# Fitting a helical minibinder to a DUF2383 protein

The site on this DUF2383 domain-containing protein, from a Gammaproteobacteria bacterium, posed a problem of mixed chemistry. Its helices placed methionine, leucine and tyrosine among amides and charged groups, so a binder had to cover greasy surface without stranding polar atoms. All structures here were computed, and every verdict on binding came from a prediction of interface quality, not a measurement.

Target sequence: MSEKDIDMIERVIHINKDASQFFKAIQQSAESFELKGRMAALYEIHRNIVQNLKMHLTLKENKDQHTLEDELKVAKNDEIFNECFTKLNAQNDHELIGQIEAAEDQCEGMIKNMVKDSEVLKSTKEVIARQMLYLKKSFEYFKSLKSI

Starting binder, 93 residues: SRRERIERRIERLRERIERLEERLDEIAERLEPSETDEAEIIERLMEILSNLNSMLNENAGEIMLDIIGEFLDEQEEYIDILEERVERLERRR

Each variant was built on the template, meaning the best design so far, and compared with it. Changes always refer to the binder.

## Variant 1: L82F

L82, in helix 3, packed against target L59. The model said L82F weakened the interface. The phenylalanine still reached that leucine, but binder I48 lost touch with it and binder R85 lost hydrogen bonds, suggesting that the ring displaced its neighbours. The template stayed.

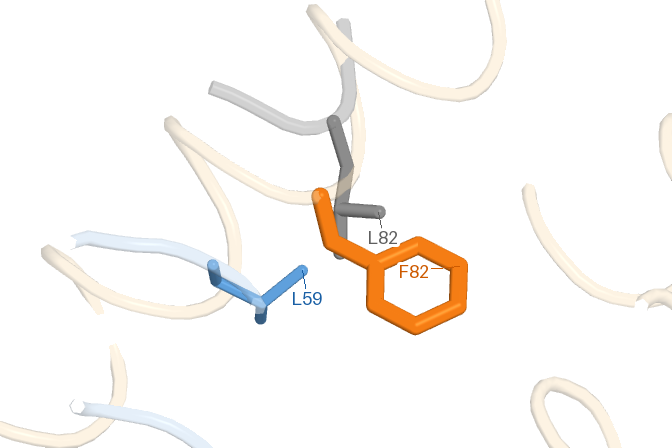
L82F beside target L59, with the old side chain gray, the new one orange and target residues blue. Dashes in these pictures mark polar contacts in a single prediction; the text counts only contacts that most of the models share.

## Variant 2: F71M and E77M

In helix 3, F71 lay against target Y134, and E77 formed a salt bridge with target K60. With both methionines, predicted affinity fell, and neither was kept. M71 touched target N48 and Y134, while M77 met K60 without pairing charges. Losing either the ring or the charge could have been responsible.

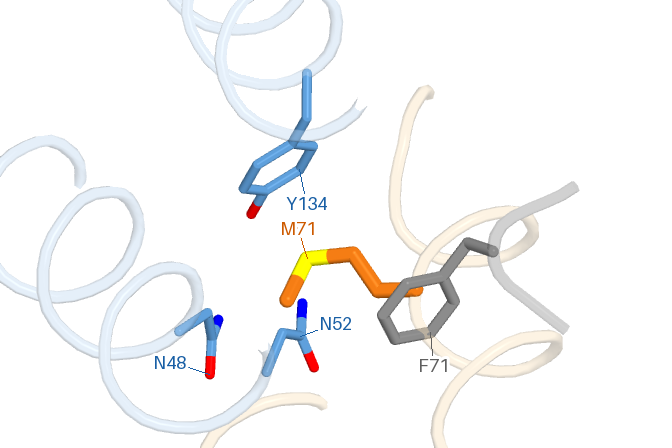
F71M with target N48, N52 and Y134.

## Variant 3: I63F and F71V

I63, early in helix 3, rested on target S138 and Y141, and F71 on target Y134. Together, I63F and F71V weakened predicted binding and were dropped. F63 retained only Y141, and V71 scarcely reached Y134, so thinner packing at either position was a plausible cause.

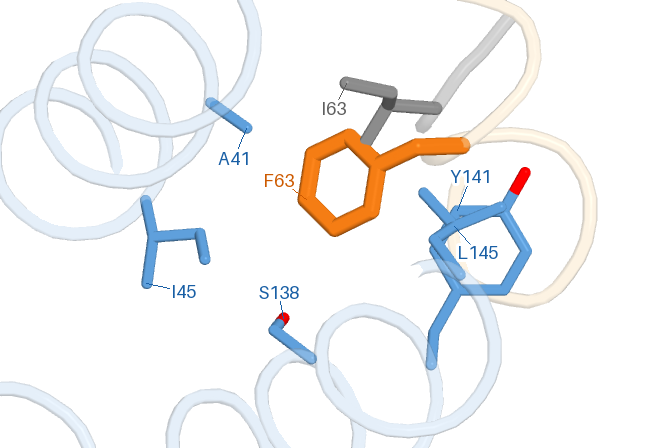
I63F with target A41, I45, S138, Y141 and L145, the old binder overlaid on the new pose.

## Variant 4: N51E and Y78L

N51, in helix 2, grazed target Q51 and M55. Y78, in helix 3, contacted target M55, H56, L59 and K60 and hydrogen-bonded to the backbone of N52. Carrying both changes, the binder improved in predicted binding and became the template. E51 settled against Q51 and M55, while L78 held M55 and H56. Glutamate's longer reach may have helped, but neither change was tested alone.

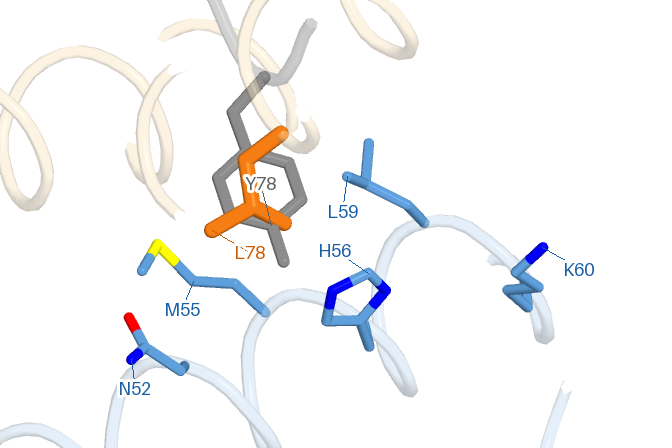
Y78L with target N52, M55, H56, L59 and K60.

## Variant 5: M55H and E74A

Binder M55, in helix 2, packed on target N48 and Q51. E74, in helix 3, paired with target R130 and hydrogen-bonded to H56 and Q131. When modeled, M55H with E74A appeared to impair binding severely, and the pair was discarded. H55 added hydrogen bonds to target Q51 and N52, but A74 could make none of the glutamate's side-chain bonds. That loss was a likely, though unisolated, cause.

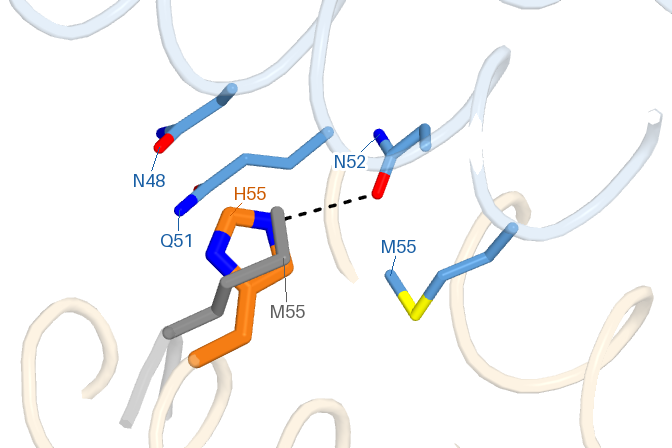
M55H with target N48, Q51, N52 and M55.

## Variant 6: F71E

F71 now lay against target N48 and Y134. The model said F71E greatly weakened the interface, so phenylalanine stayed. No reliable pose emerged from which to read contacts. Presumably a carboxylate, costly to strip of water, was a poor substitute for a nonpolar ring.

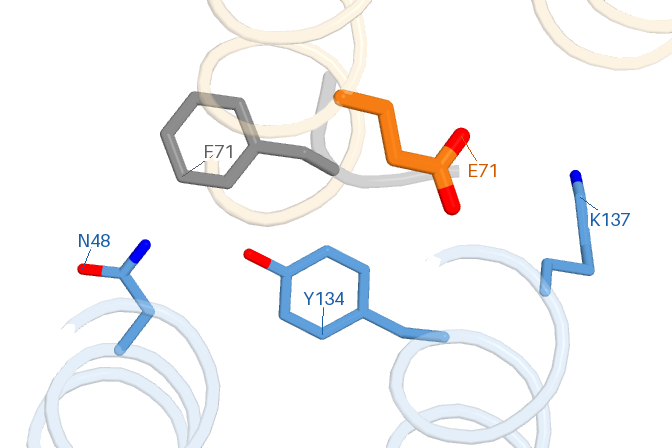
F71E with target N48, Y134 and K137.

## Variant 7: E47N

E47, in helix 2, only brushed target Q65. With E47N, affinity was expected to hold roughly steady, and the template was retained. The asparagine found no lasting partner, suggesting that this peripheral position contributed little.

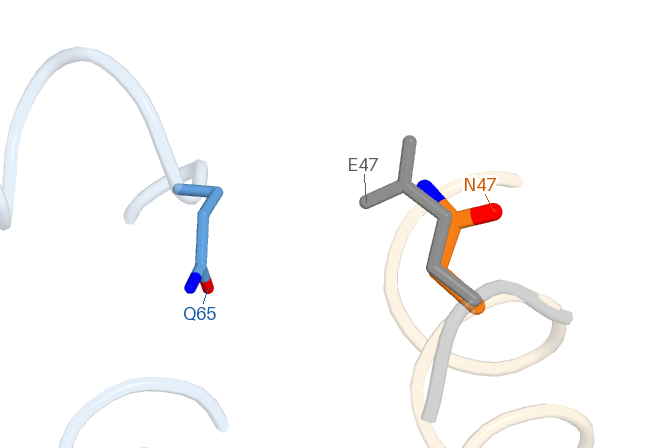
E47N near target Q65.

## Variant 8: R44D and E77Q

R44, in helix 2, lay along target N62, K63 and D64, while E77 grazed target H56 and R130. R44D with E77Q weakened computed binding, and both were dropped. Q77 packed on R130, but D44 put a negative charge near D64. Repulsion there was a reasonable suspect.

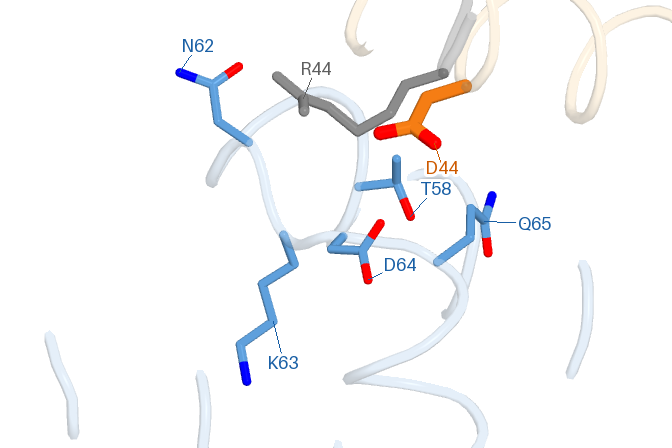
R44D with target T58, N62, K63, D64 and Q65.

## Variant 9: E70V and F71H

E70, in helix 3, packed on target L133, Y134 and K137, forming a salt bridge with the lysine. F71 touched target N48 and Y134. Carrying E70V and F71H, the binder was predicted to bind less well than the template, which stayed. V70 gave up L133 and the salt bridge, while H71 kept the same partners with a more polar ring. Either could have mattered.

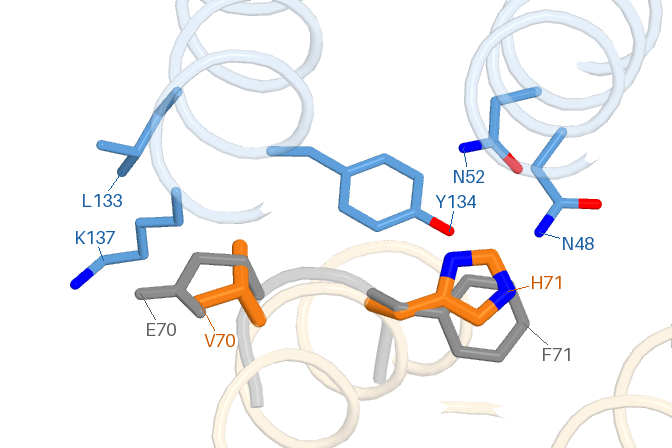
E70V and F71H with target N48, N52, L133, Y134 and K137.

## Variant 10: L78W

L78 sat against target M55 and H56. In the model, L78W appeared to enhance binding, and it entered the template. Tryptophan kept those contacts, reached target L59 and hydrogen-bonded to N52. An indole offers a broad nonpolar face and an NH donor, which probably suited this mixed patch. Size alone seemed insufficient, since the earlier tyrosine had also spanned it.

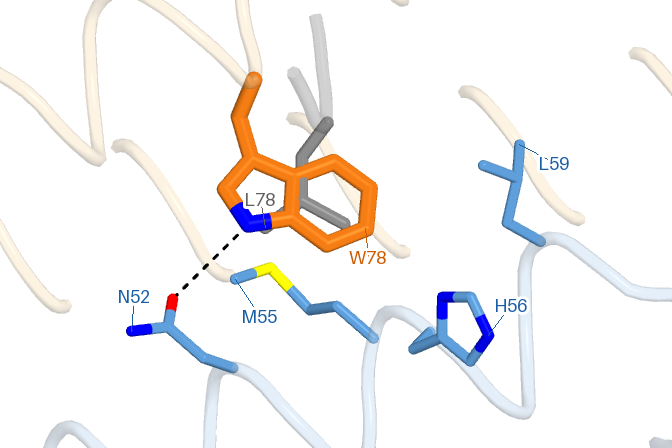
L78W with target N52, M55, H56 and L59.

## Variant 11: E51R and F71Y

E51 packed on target Q51 and M55, and F71 on target N48. The model said E51R with F71Y weakened the interface sharply, and neither was adopted. The binder shifted: R51 kept only M55, Y71 moved to target N52 and Y134, and binder R44 left target T58. The reversed charge or the added hydroxyl might have unsettled the fit.

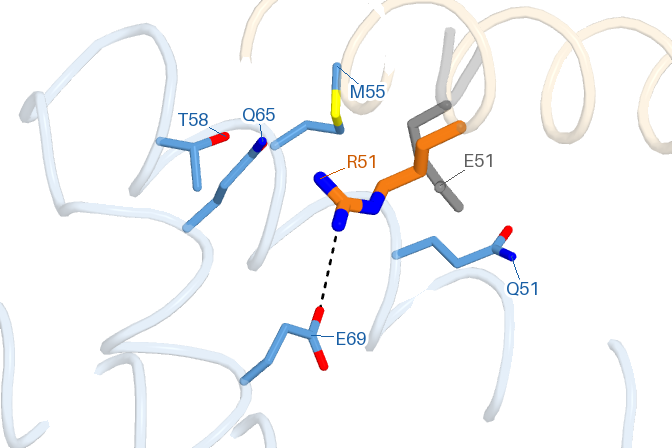
E51R with target Q51, M55, T58, Q65 and E69.

## Variant 12: A60I

A60, in the loop between helices 2 and 3, had no stable target contact. With A60I, predicted affinity fell steeply, so alanine stayed. Isoleucine made no lasting contact either, yet the pose moved and binder R44 and I48 left target T58. A branched side chain may have strained the turn.

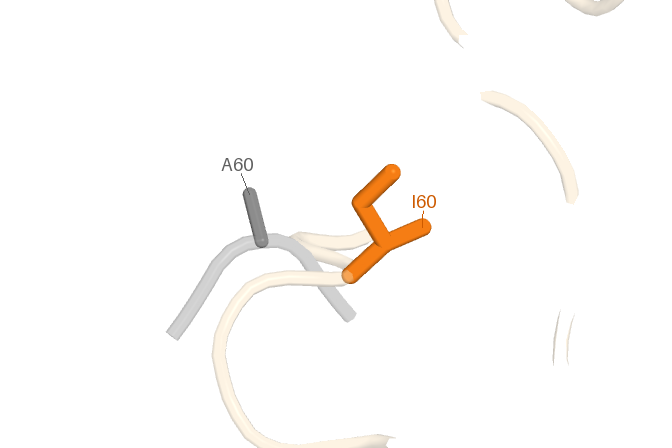
A60I, with no target residue close enough to draw.

## Variant 13: D66Y

D66, in helix 3, packed against and hydrogen-bonded to target Y141. D66Y greatly weakened predicted binding and was set aside. The new ring touched Y141 without the hydrogen bond, while binder I67 lost Y141 and binder M64 lost target A41. A compact acceptor apparently fitted better than a bulky aromatic.

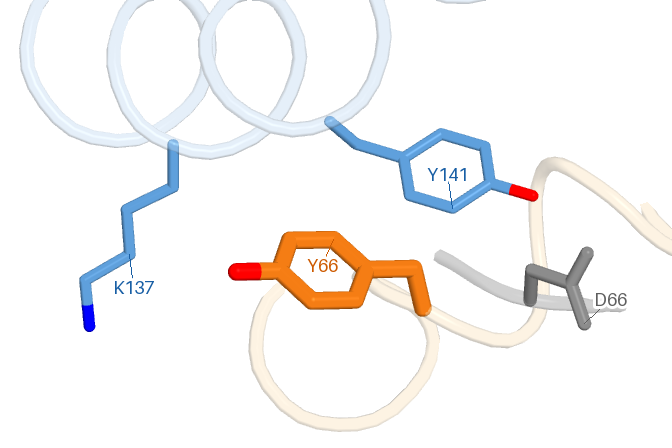
D66Y with target K137 and Y141.

## Variant 14: E70D

E70 rested on target Y134 and K137, in this template without a salt bridge. Carrying E70D, the binder declined in computed binding, and the template stayed. Aspartate kept both contacts and even paired with K137, although binder R44 lost its hydrogen bond to the backbone of target T58. The local contacts did not explain the decline; aspartate's lower helix propensity might have contributed.

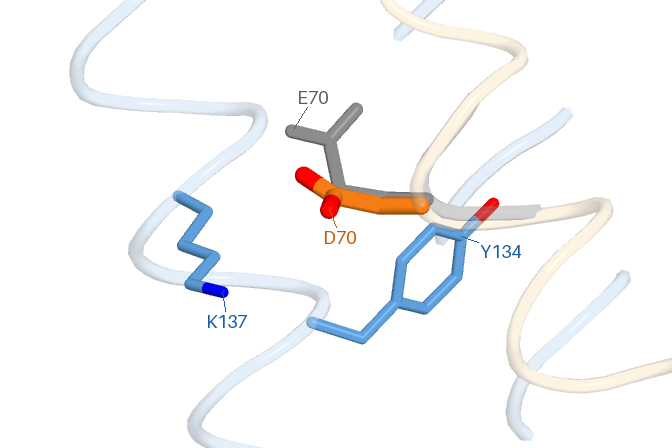
E70D with target Y134 and K137.

## Variant 15: R16Q

R16, in helix 1, lay away from the target. When modeled, R16Q appeared to impair binding heavily, and it was not kept. Glutamine made no steady contact either, but the pose shifted, separating binder R44 and I48 from target T58. No direct interaction accounted for this.

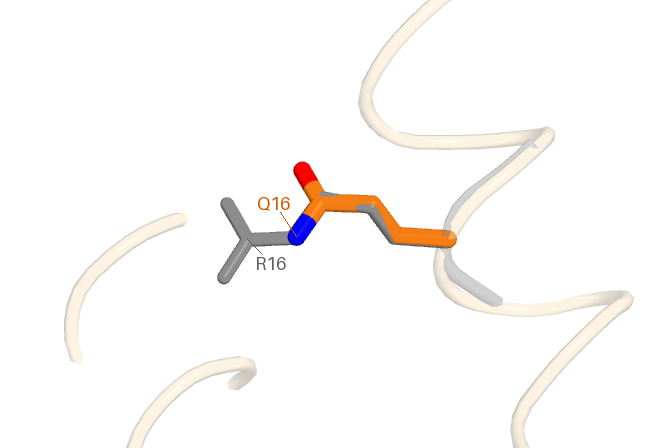
R16Q, with the old binder overlaid on the new pose and no target residue close enough to draw.

## Variant 16: L45F and E70D

L45, in helix 2, skimmed target L59, while E70 lay on target Y134 and K137. The model said this pair weakened the interface, leaving the template in place. F45 found no stable partner, D70 again paired with K137, and the binder slid off target T58. Since E70D alone had also lowered predicted binding, L45F could not be singled out.

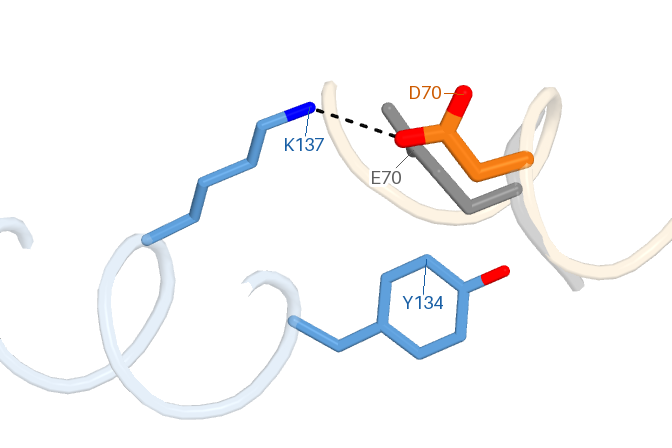
E70D with target Y134 and K137, the old binder overlaid on the new pose.

## Variant 17: I48K

I48, in helix 2, nestled against target M55, T58 and L59. With I48K, affinity was expected to drop sharply, and isoleucine stayed. Lysine still touched M55 and L59 and hydrogen-bonded to target T58 and Q65, but the pose shifted. Those bonds probably could not repay placing a charge on this largely nonpolar patch.

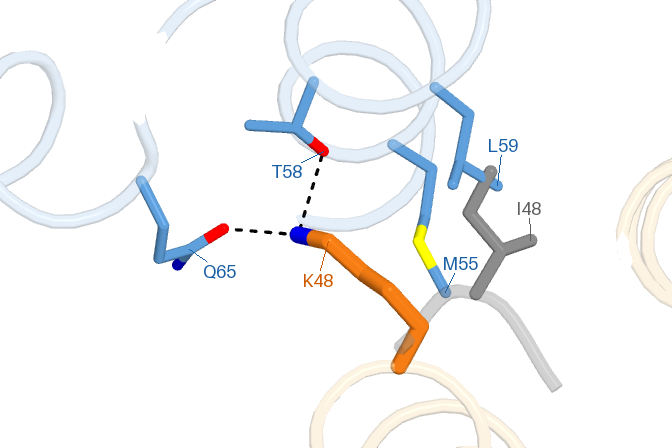
I48K with target M55, T58, L59 and Q65.

## What this target wanted from a binder

The best design was variant 10, which differed from the start by N51E and Y78W. Its interface was modeled confidently, and its predicted binding was far better than the starting binder's.

Final binder: SRRERIERRIERLRERIERLEERLDEIAERLEPSETDEAEIIERLMEILSELNSMLNENAGEIMLDIIGEFLDEQEEWIDILEERVERLERRR

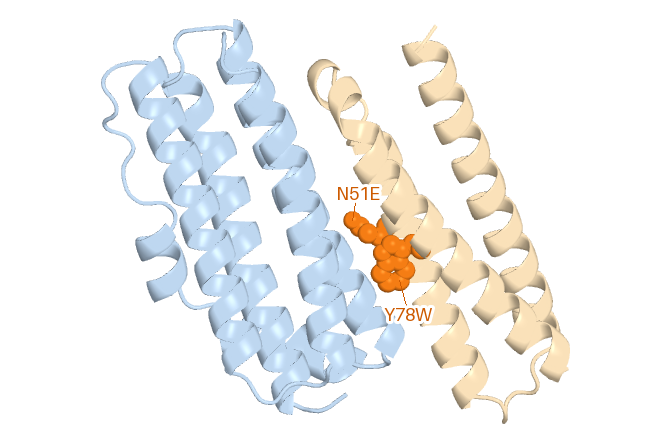
The final complex, with the target pale blue, the binder pale orange and side chains that differ from the start as orange spheres.

The predictions favored nonpolar cover for target M55 and L59: isoleucine at binder position 48 and tryptophan at 78, whose NH could also serve target N52. Phenylalanine was preferred at 71, since every variant replacing it fared worse, although only glutamate was tested alone. Binder M64 and I67 extended the packing toward target A41, I45, Y141 and F142, but were never varied.

Around this packing, the models favored aspartate at 66 for target Y141, and glutamate over aspartate at 70. Evidence from paired changes also supported binder R44 near target T58, E51 against target Q51 and M55, and E74 beside target R130 and Q131.

The predictions argued against lysine at 48, glutamate at 71, and aromatic bulk at 66 or 82. They also favored leaving binder A60 and R16 alone, although neither touched the target. An added hydrogen bond or salt bridge was no guarantee of better predicted binding, especially when contacts elsewhere gave way.